# Fitting a nanobody to a Streptomyces NmrA-like protein

A tryptophan is the landmark of this site on an NmrA-like family protein from Streptomyces. Its broad ring meets the nanobody's CDR3, while a largely nonpolar helix meets the other loops and the framework.

Target: MLRPSSFAANSLGWAAAVRAGEPVPNLTGDGASGVIDPHDIAEVAVAALLDAGHGGRTYTLTGPEAISVPGQAAVLAAVLGRPVGTRDLTPDEARTFLRTVWGFDDTRADHALAGMRYVRDGGNALVTEDVPRVLGRPARSFRQWAEDHQGAFRAA

Starting nanobody: QVKLEESGGGSVQTGGSLRLTCAASGRTSSILLIGWFRQAPGKEREFVSGIIWSTGKTGYADSVKGRFTISRDNAKNTVDLQMNSLKPEDTAIYYCAALALREDGGLYTPYAYWGQGTQVTVSS

The two are predicted to dock like this:
């Protein structure tokens, strides 16, 4: 079983704000996550499918470091060569954002807020060695992901 | 989302060749890998071969190494499985599958999309 942490690709939801020079909405405070590049998920999946001895194993897939939303914004700023700010949302603002921007109904918004509280409280700061153990190389960092996808954050 | 359409199945004699094609459409930029699986009667579905979309890196099950080749055609958004030196043990329904990021609100999650399957029959 593969248990991926927060995906680097979720930062694509910030692309419009970053292109407009507006602060990234931060729903998780200083909470860090072991942000995973989806490319590493794909490589681990192929490796697991090719190894008959992988049956019944659980992998917790993370990137190489726990990184917060402000940390990710700082990385994007460095990659893009311009400022990327963040704005911490209050619980009420976060609910409104989830409802109106992401289109969640009340039930799904409640579940997402609980998960964000878990991250804000440090619950998702785990970094494992499962990616390097399976692939024989370091996990891809958020900076590597951001360099590969920087076009999404630049004005056309 | 992603849609997959398979073609190229059929019947051949031992030692023959077939070429399967998986055509991907929809949000193909979200694809992380495409693979082929097969399921013979009375057996579990098994992985045959896969190709990582961004790098072209390939993997093969031991039972098909040296006989099957997976390749990607960038212009057509297709993945081919060239199957050579076919054996009766290769008889199965072959499925194309894609691991892709599915967008749901502002969140992306990995999701597996499957083709309908195509029959490959290898006679003695």
């Amino acid at each position: 079983m593969l248990r991926p942490s927060s995906f680097a690709a979720n930062s694509l939801g910030w692309a419009a704000a970053v292109r407009a020079g507006e602060p990234v909405p931060n729903l998780t405070g200083d909470g860090a996550s072991g942000v995973i590049d989806p490319h590493d998920i794909a490589e681990v999946a192929v490796a697991a499918l090719l190894d008959a001895g992988h049956g019944g194993r659980t992998y917790t897939l993370t990137g190489p470091e726990a990184i917060s939303v402000p940390g990710q914004a700082a990385v994007l700023a460095a990659v893009l060569g311009r400022p990327v700010g963040t704005r911490d949302l209050t619980p009420d603002e976060a609910r409104t954002f989830l409802r109106t921007v992401w289109g969640f109904d009340d039930t799904r918004a409640d579940h997402a807020l609980a998960g964000m509280r878990y991250v804000r409280d440090g619950g998702n700061a785990l970094v494992t060695e499962d990616v390097p153990r399976v692939l024989g190389r370091p996990a891809r960092s958020f900076r590597q992901w951001a360099e590969d996808h920087q076009g999404a954050f630049r004005a056309a | 989302q992603v849609k997959l359409e398979e073609s190229g199945g059929g019947s051949v004699q031992t030692g023959g060749s077939l070429r399967l094609t998986c055509a991907a459409s929809g949000r193909t930029s979200s694809i992380l890998l495409i693979g082929w699986f097969r399921q013979a009667p009375g057996k579990e579905r098994e992985f045959v071969s896969g190709i990582i979309w961004s790098t072209g890196k390939t993997g093969y099950a031991d039972s098909v190494k040296g006989r099957f080749t997976i390749s990607r055609d960038n212009a057509k958004n297709t993945v081919d499985l060239q199957m050579n030196s076919l054996k009766p043990e290769d008889t199965a329904i072959y499925y194309c599958a894609a691991l892709a990021l599915r967008e749901d609100g502002g969140l992306y999650t990995p999701y597996a999309y499957w083709g309908q399957g195509t029959q490959v029959t290898v006679s003695s």

That tryptophan is the target's Trp102, and the helix runs from about Pro38 to Leu50. Numbering is sequential along each chain rather than by an antibody scheme, and every substitution is in the binder. Structures and binding changes alike are computed, not measured. Each mutant is compared with the working design, the best so far.

## CDR2 and its neighbors along the helix

If you make I52Y, predicted binding drops sharply. Ile52 in CDR2 lies against the target's Glu43, and the mutant has no reliable docked structure. A plausible inference is that a long, rigid ring fits poorly this close to the helix.

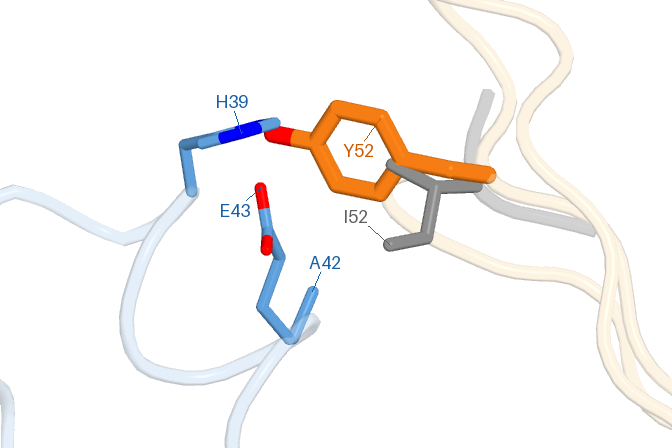
I52Y overlaid on the earlier pose, with the old side chain gray, the new one orange, and target His39, Ala42 and Glu43 blue. Throughout, dashed lines are the polar contacts of just the one model drawn; a bond that most other predictions lack is treated as absent in the text.

The computed outcome of I52N is a strongly destabilized complex, again without a trustworthy pose. Asparagine is near isoleucine in size, so bulk cannot explain both results. The position seems to want an aliphatic side chain, despite the charged neighbor.

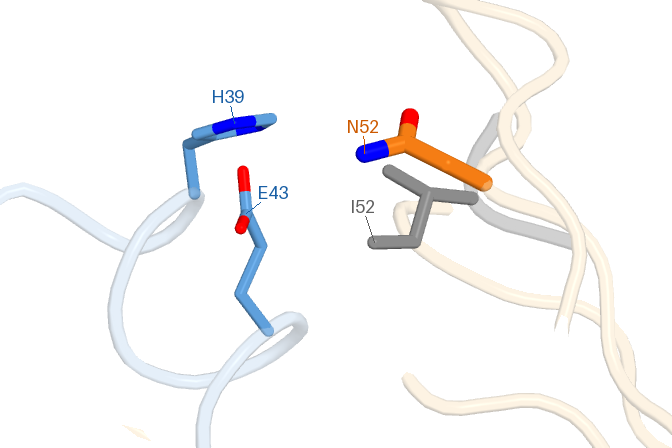
I52N overlaid on the earlier pose, beside target His39 and Glu43.

Relative to the working design, L32Q, T55V and L101E together give a far poorer predicted binder, whose placement is uncertain. Leu32 in CDR1 and Leu101 in CDR3 both rest on the target's Pro38, while Thr55 in CDR2 only grazes its His39. Putting polar groups against a proline ring is the likely cost, but the substitutions cannot be separated.

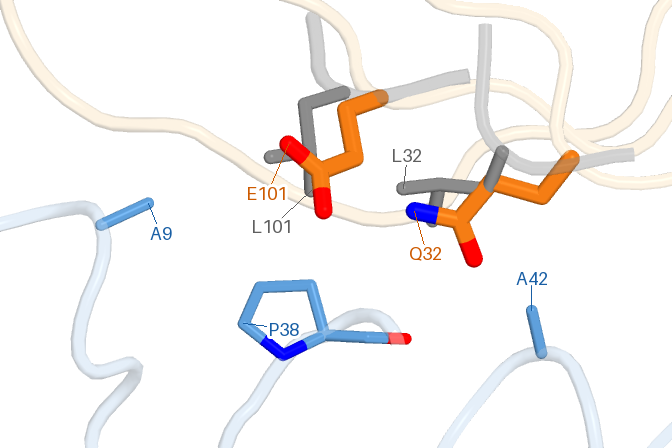
L32Q and L101E with target Ala9, Pro38 and Ala42.

## CDR3 around the tryptophan

Predicted affinity after G105M, G106V and L107S is reduced. The CDR3 glycines originally just skim the target. Now Met105 reaches its Phe104 and Arg108, and Val106 its Trp102 and Phe104. However, Ser107 gives up the leucine's hold on Trp102, and the salt bridge from binder Asp104 to target Arg108 disappears. These losses apparently outweigh the new packing.

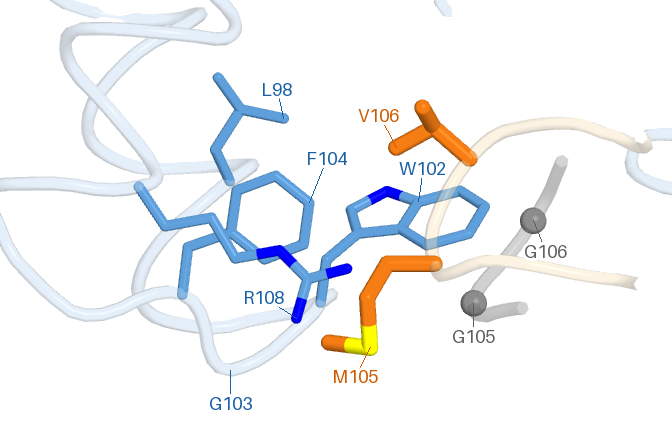
G106V and G105M with target Leu98, Trp102, Gly103, Phe104 and Arg108.

Y108K is predicted to be very unfavorable for binding. The binder's Tyr108 lies against target Ala9 and makes a backbone hydrogen bond to Asn10. No convincing pose emerges with lysine, whose flexible, charged chain is probably a poor stand-in for a flat ring.

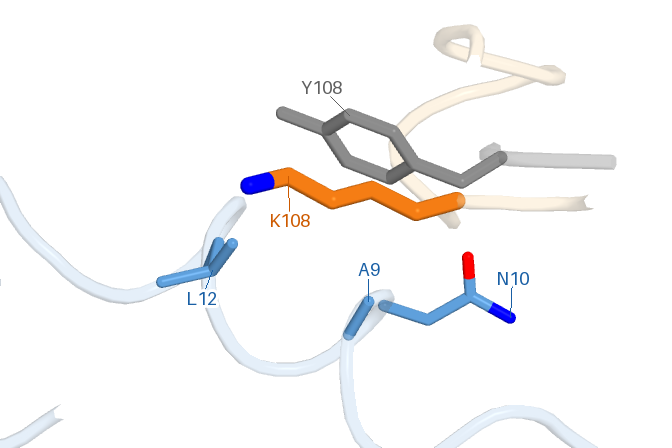
Y108K overlaid on the earlier pose, with target Ala9, Asn10 and Leu12.

Make G106R, and modelled binding falls steeply. Gly106 sits lightly against the target's Asn10 and Trp102, and the mutant cannot be placed with confidence. Valine here still gave a defined complex, so arginine's length or positive charge may be the trouble.

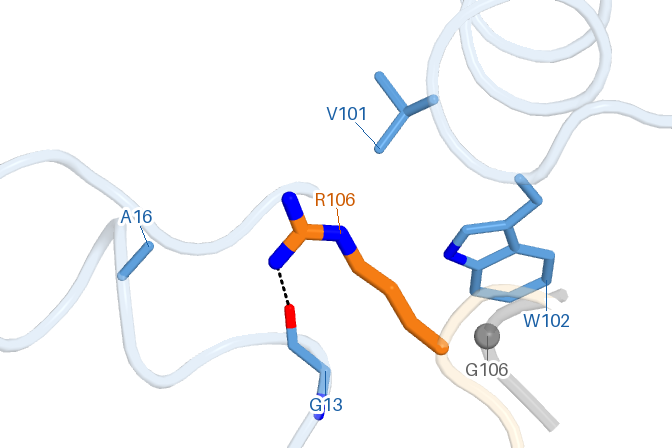
G106R with target Gly13, Ala16, Val101 and Trp102.

Y108A strongly destabilizes the predicted complex and leaves its geometry unresolved. Alanine could in principle keep the backbone hydrogen bond to target Asn10. Taken with the lysine result, this suggests that the tyrosine side chain itself matters, perhaps by covering target Ala9 and bracing the loop.

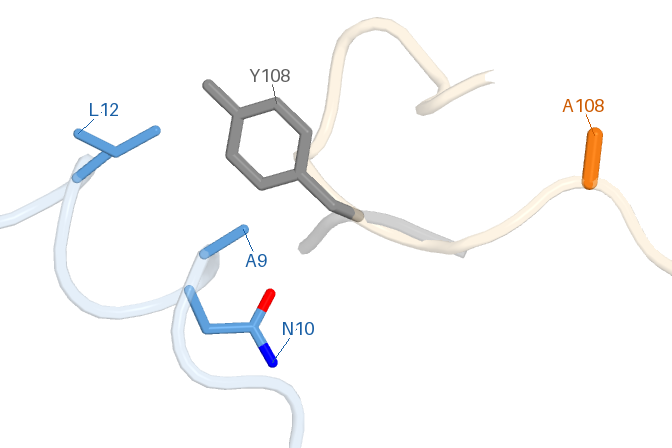
Y108A overlaid on the earlier pose, with target Ala9, Asn10 and Leu12.

Against the working design, G105A, G106D and L107I make a poorer binder in the prediction. Ala105 meets target Phe104, and Asp106 both contacts Trp102 and hydrogen bonds to it. But Ile107 leaves Trp102 and only brushes Asn10. Isoleucine is as hydrophobic as leucine, so shape may matter here, although burying the aspartate could also carry a cost.

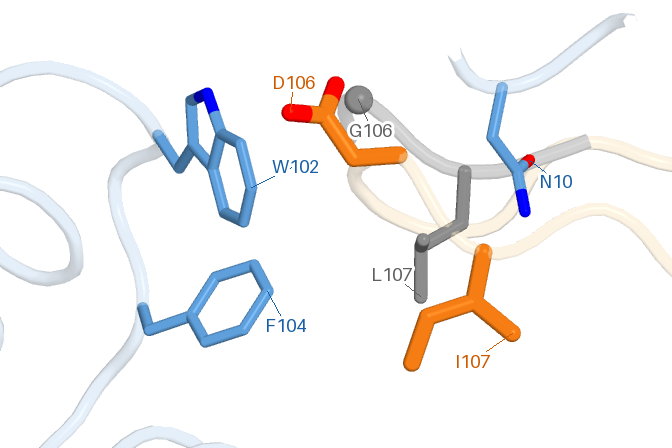
L107I and G106D with target Asn10, Trp102 and Phe104.

Computed affinity after G105A alone is about unchanged. The added methyl turns glancing contacts with target Trp102 and Phe104 into proper packing, while binder Leu33 loses touch with target Val46. The glycine stays, and the previous mutant's decline more likely arose at binder positions 106 or 107.

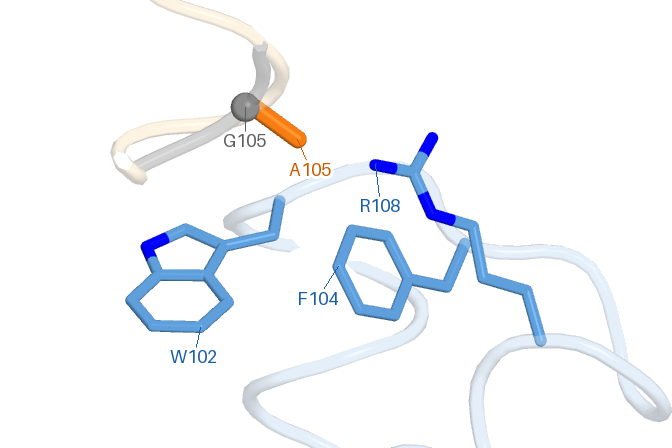
G105A with target Trp102, Phe104 and Arg108.

L107S by itself is unfavorable for predicted binding. Leucine lies against the face of target Trp102, whereas the small, polar serine scarcely reaches it or Asn10. Binder Leu101 picks up target Phe7, evidently without compensating. This isolates the value of Leu107 and could account for much of the decline in the earlier triple containing L107S.

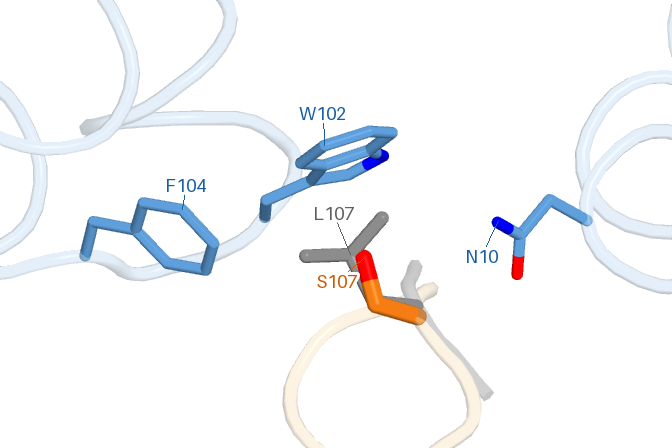
L107S with target Asn10, Trp102 and Phe104.

## The middle of the helix and the nonpolar patch beside it

If you combine L33I, S54T and L99F, expected binding goes down a long way, and no dependable pose remains. The working design, still the starting sequence, has Leu33 on target Ala42 and Val46, Leu99 on Ala42, and Ser54 hydrogen bonded to His39. New branching and a larger ring may crowd this close fit, though no single substitution can be blamed.

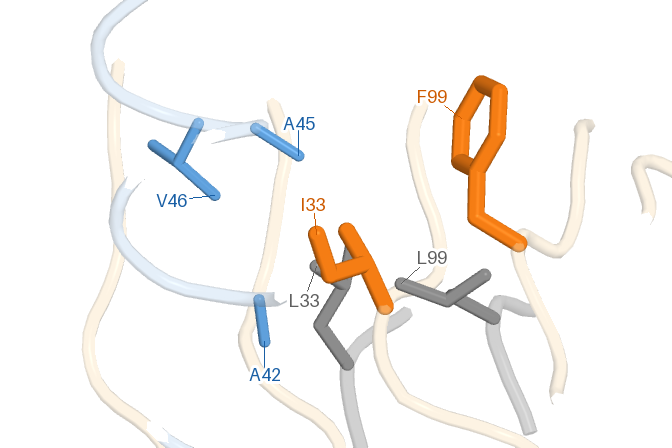
L33I and L99F with target Ala42, Ala45 and Val46.

The modelled outcome of P110M is a more stable complex. Pro110 in CDR3 contacts only the target's Phe7, while methionine keeps that contact and extends to Pro38 and Ile41. Binder Ile52 also gains target Ala42, and Leu101 gains Phe7. The long, flexible side chain appears to fill a nonpolar space that proline cannot reach, and P110M enters the working design.

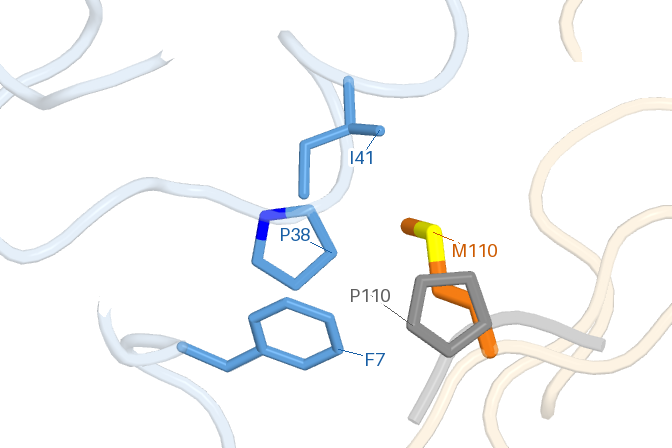
P110M with target Phe7, Pro38 and Ile41.

## The aromatic and charged edges

Relative to this new working design, L107F gives an equivalent predicted binder. Phenylalanine keeps the contact with target Trp102 and adds Phe104, while binder Ser54 loses its hydrogen bond to His39. The position seems to accept another large hydrophobe that stays on the tryptophan, but Leu107 is retained.

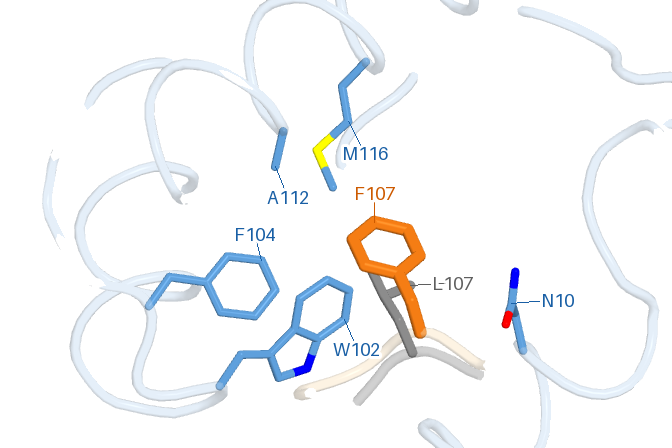
L107F with target Asn10, Trp102, Phe104, Ala112 and Met116.

Predicted affinity after S54K is improved. Serine's hydrogen bond to target His39 gives way to a lysine that lies along that histidine and forms a salt bridge with Asp148. The target's positively charged Arg140 is also close, but the new ion pair and packing seem to outweigh any repulsion. S54K is carried forward.

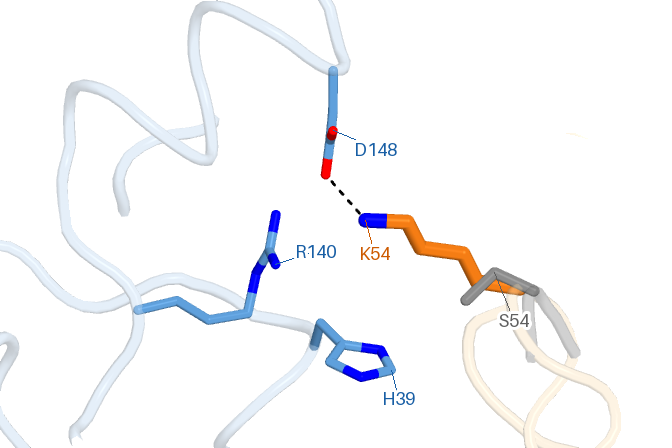
S54K with target His39, Arg140 and Asp148.

Together, I52L, T55N and G59A are favorable for computed binding, and all three join the working design. Leu52 keeps isoleucine's contacts with target Ala42 and Glu43 and adds His39. Asn55, like the threonine, only grazes His39, and Ala59 lightly touches Val46 as well as the Leu50 that glycine skimmed. Binder Leu33 loses target Ala42. Leu52 shows the clearest new packing and fits the aliphatic preference inferred earlier, but the credit belongs to the group.

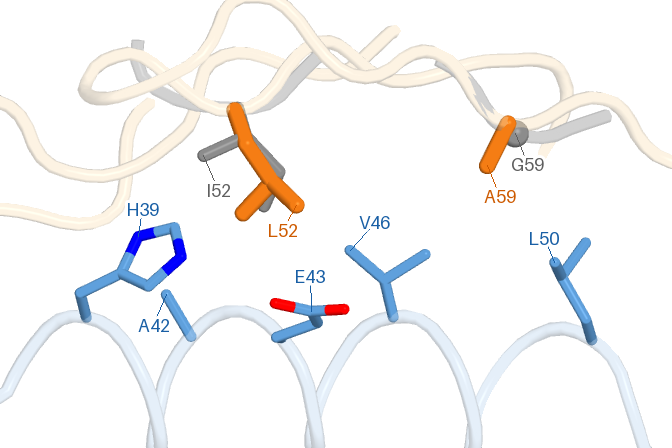
I52L and G59A with target His39, Ala42, Glu43, Val46 and Leu50.

If you make D104F, predicted binding stays about where it is. The binder's Asp104 trades its salt bridge with target Arg108 for a ring lying against that arginine and the target's own Phe104. The two kinds of interaction appear to be worth about the same, and the aspartate stays.

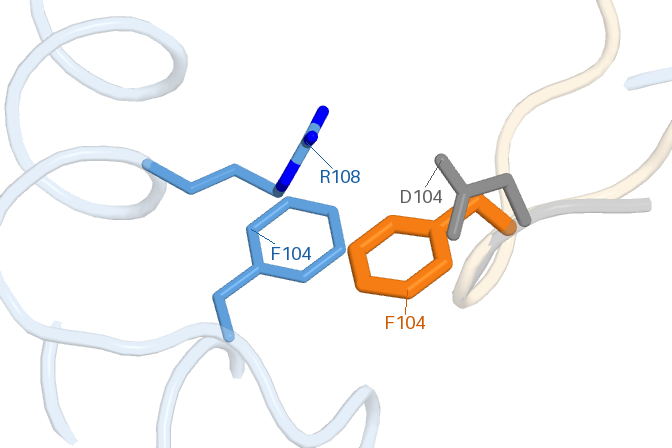
D104F with target Phe104 and Arg108.

K57R leaves the modelled complex essentially as stable as before. Either residue at this CDR2 position forms a salt bridge with target Glu43, so the shared positive charge is probably what counts. Lys57 is kept.

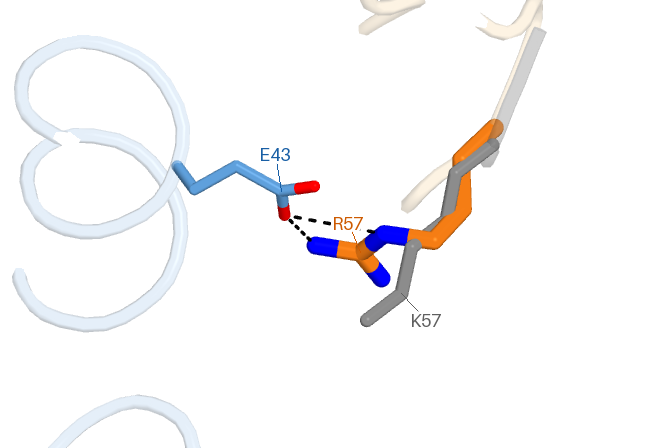
K57R with target Glu43.

## The whole interface

The best design carries I52L, S54K, T55N, G59A and P110M. It is predicted to bind far better than the starting nanobody, with a confidently modelled interface.

Final sequence: QVKLEESGGGSVQTGGSLRLTCAASGRTSSILLIGWFRQAPGKEREFVSGILWKNGKTAYADSVKGRFTISRDNAKNTVDLQMNSLKPEDTAIYYCAALALREDGGLYTMYAYWGQGTQVTVSS

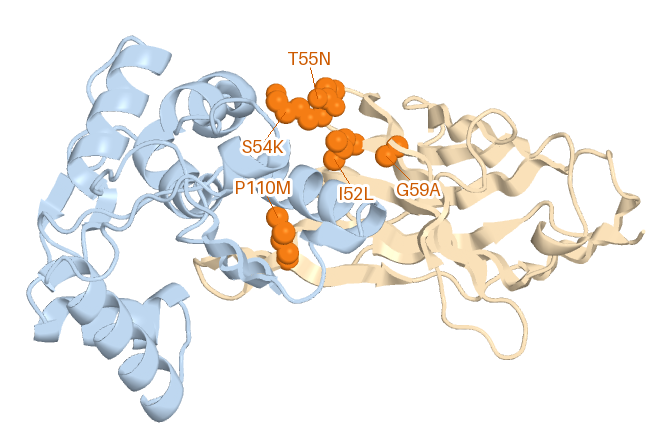
The final complex, with the target pale blue, the binder pale orange and side chains that differ from the start as orange spheres.

The predictions favor close nonpolar coverage of the target's helix. Binder Leu32 and Leu101 cover Pro38, Leu99 covers Ala42, Leu33 covers Val46, and the untested framework residues Phe37 and Phe47 cover the Leu49 and Leu50 end. Binder position 52 does best with an aliphatic side chain, and position 110 with one long enough, like methionine, to span target Phe7, Pro38 and Ile41.

In CDR3, they favor leucine or phenylalanine at 107 against target Trp102, and tyrosine at 108 against Ala9, Asn10 and Leu12. At the edges, they favor positive charges at binder positions 54 and 57, facing target Asp148 and Glu43, while binder position 104 accepts either aspartate or phenylalanine.

They argue against tyrosine or asparagine at binder position 52, arginine at 106, serine at 107, and lysine or alanine at 108. Polar residues over target Pro38 and extra bulk over Ala42 also look risky, though that evidence comes only from combined substitutions.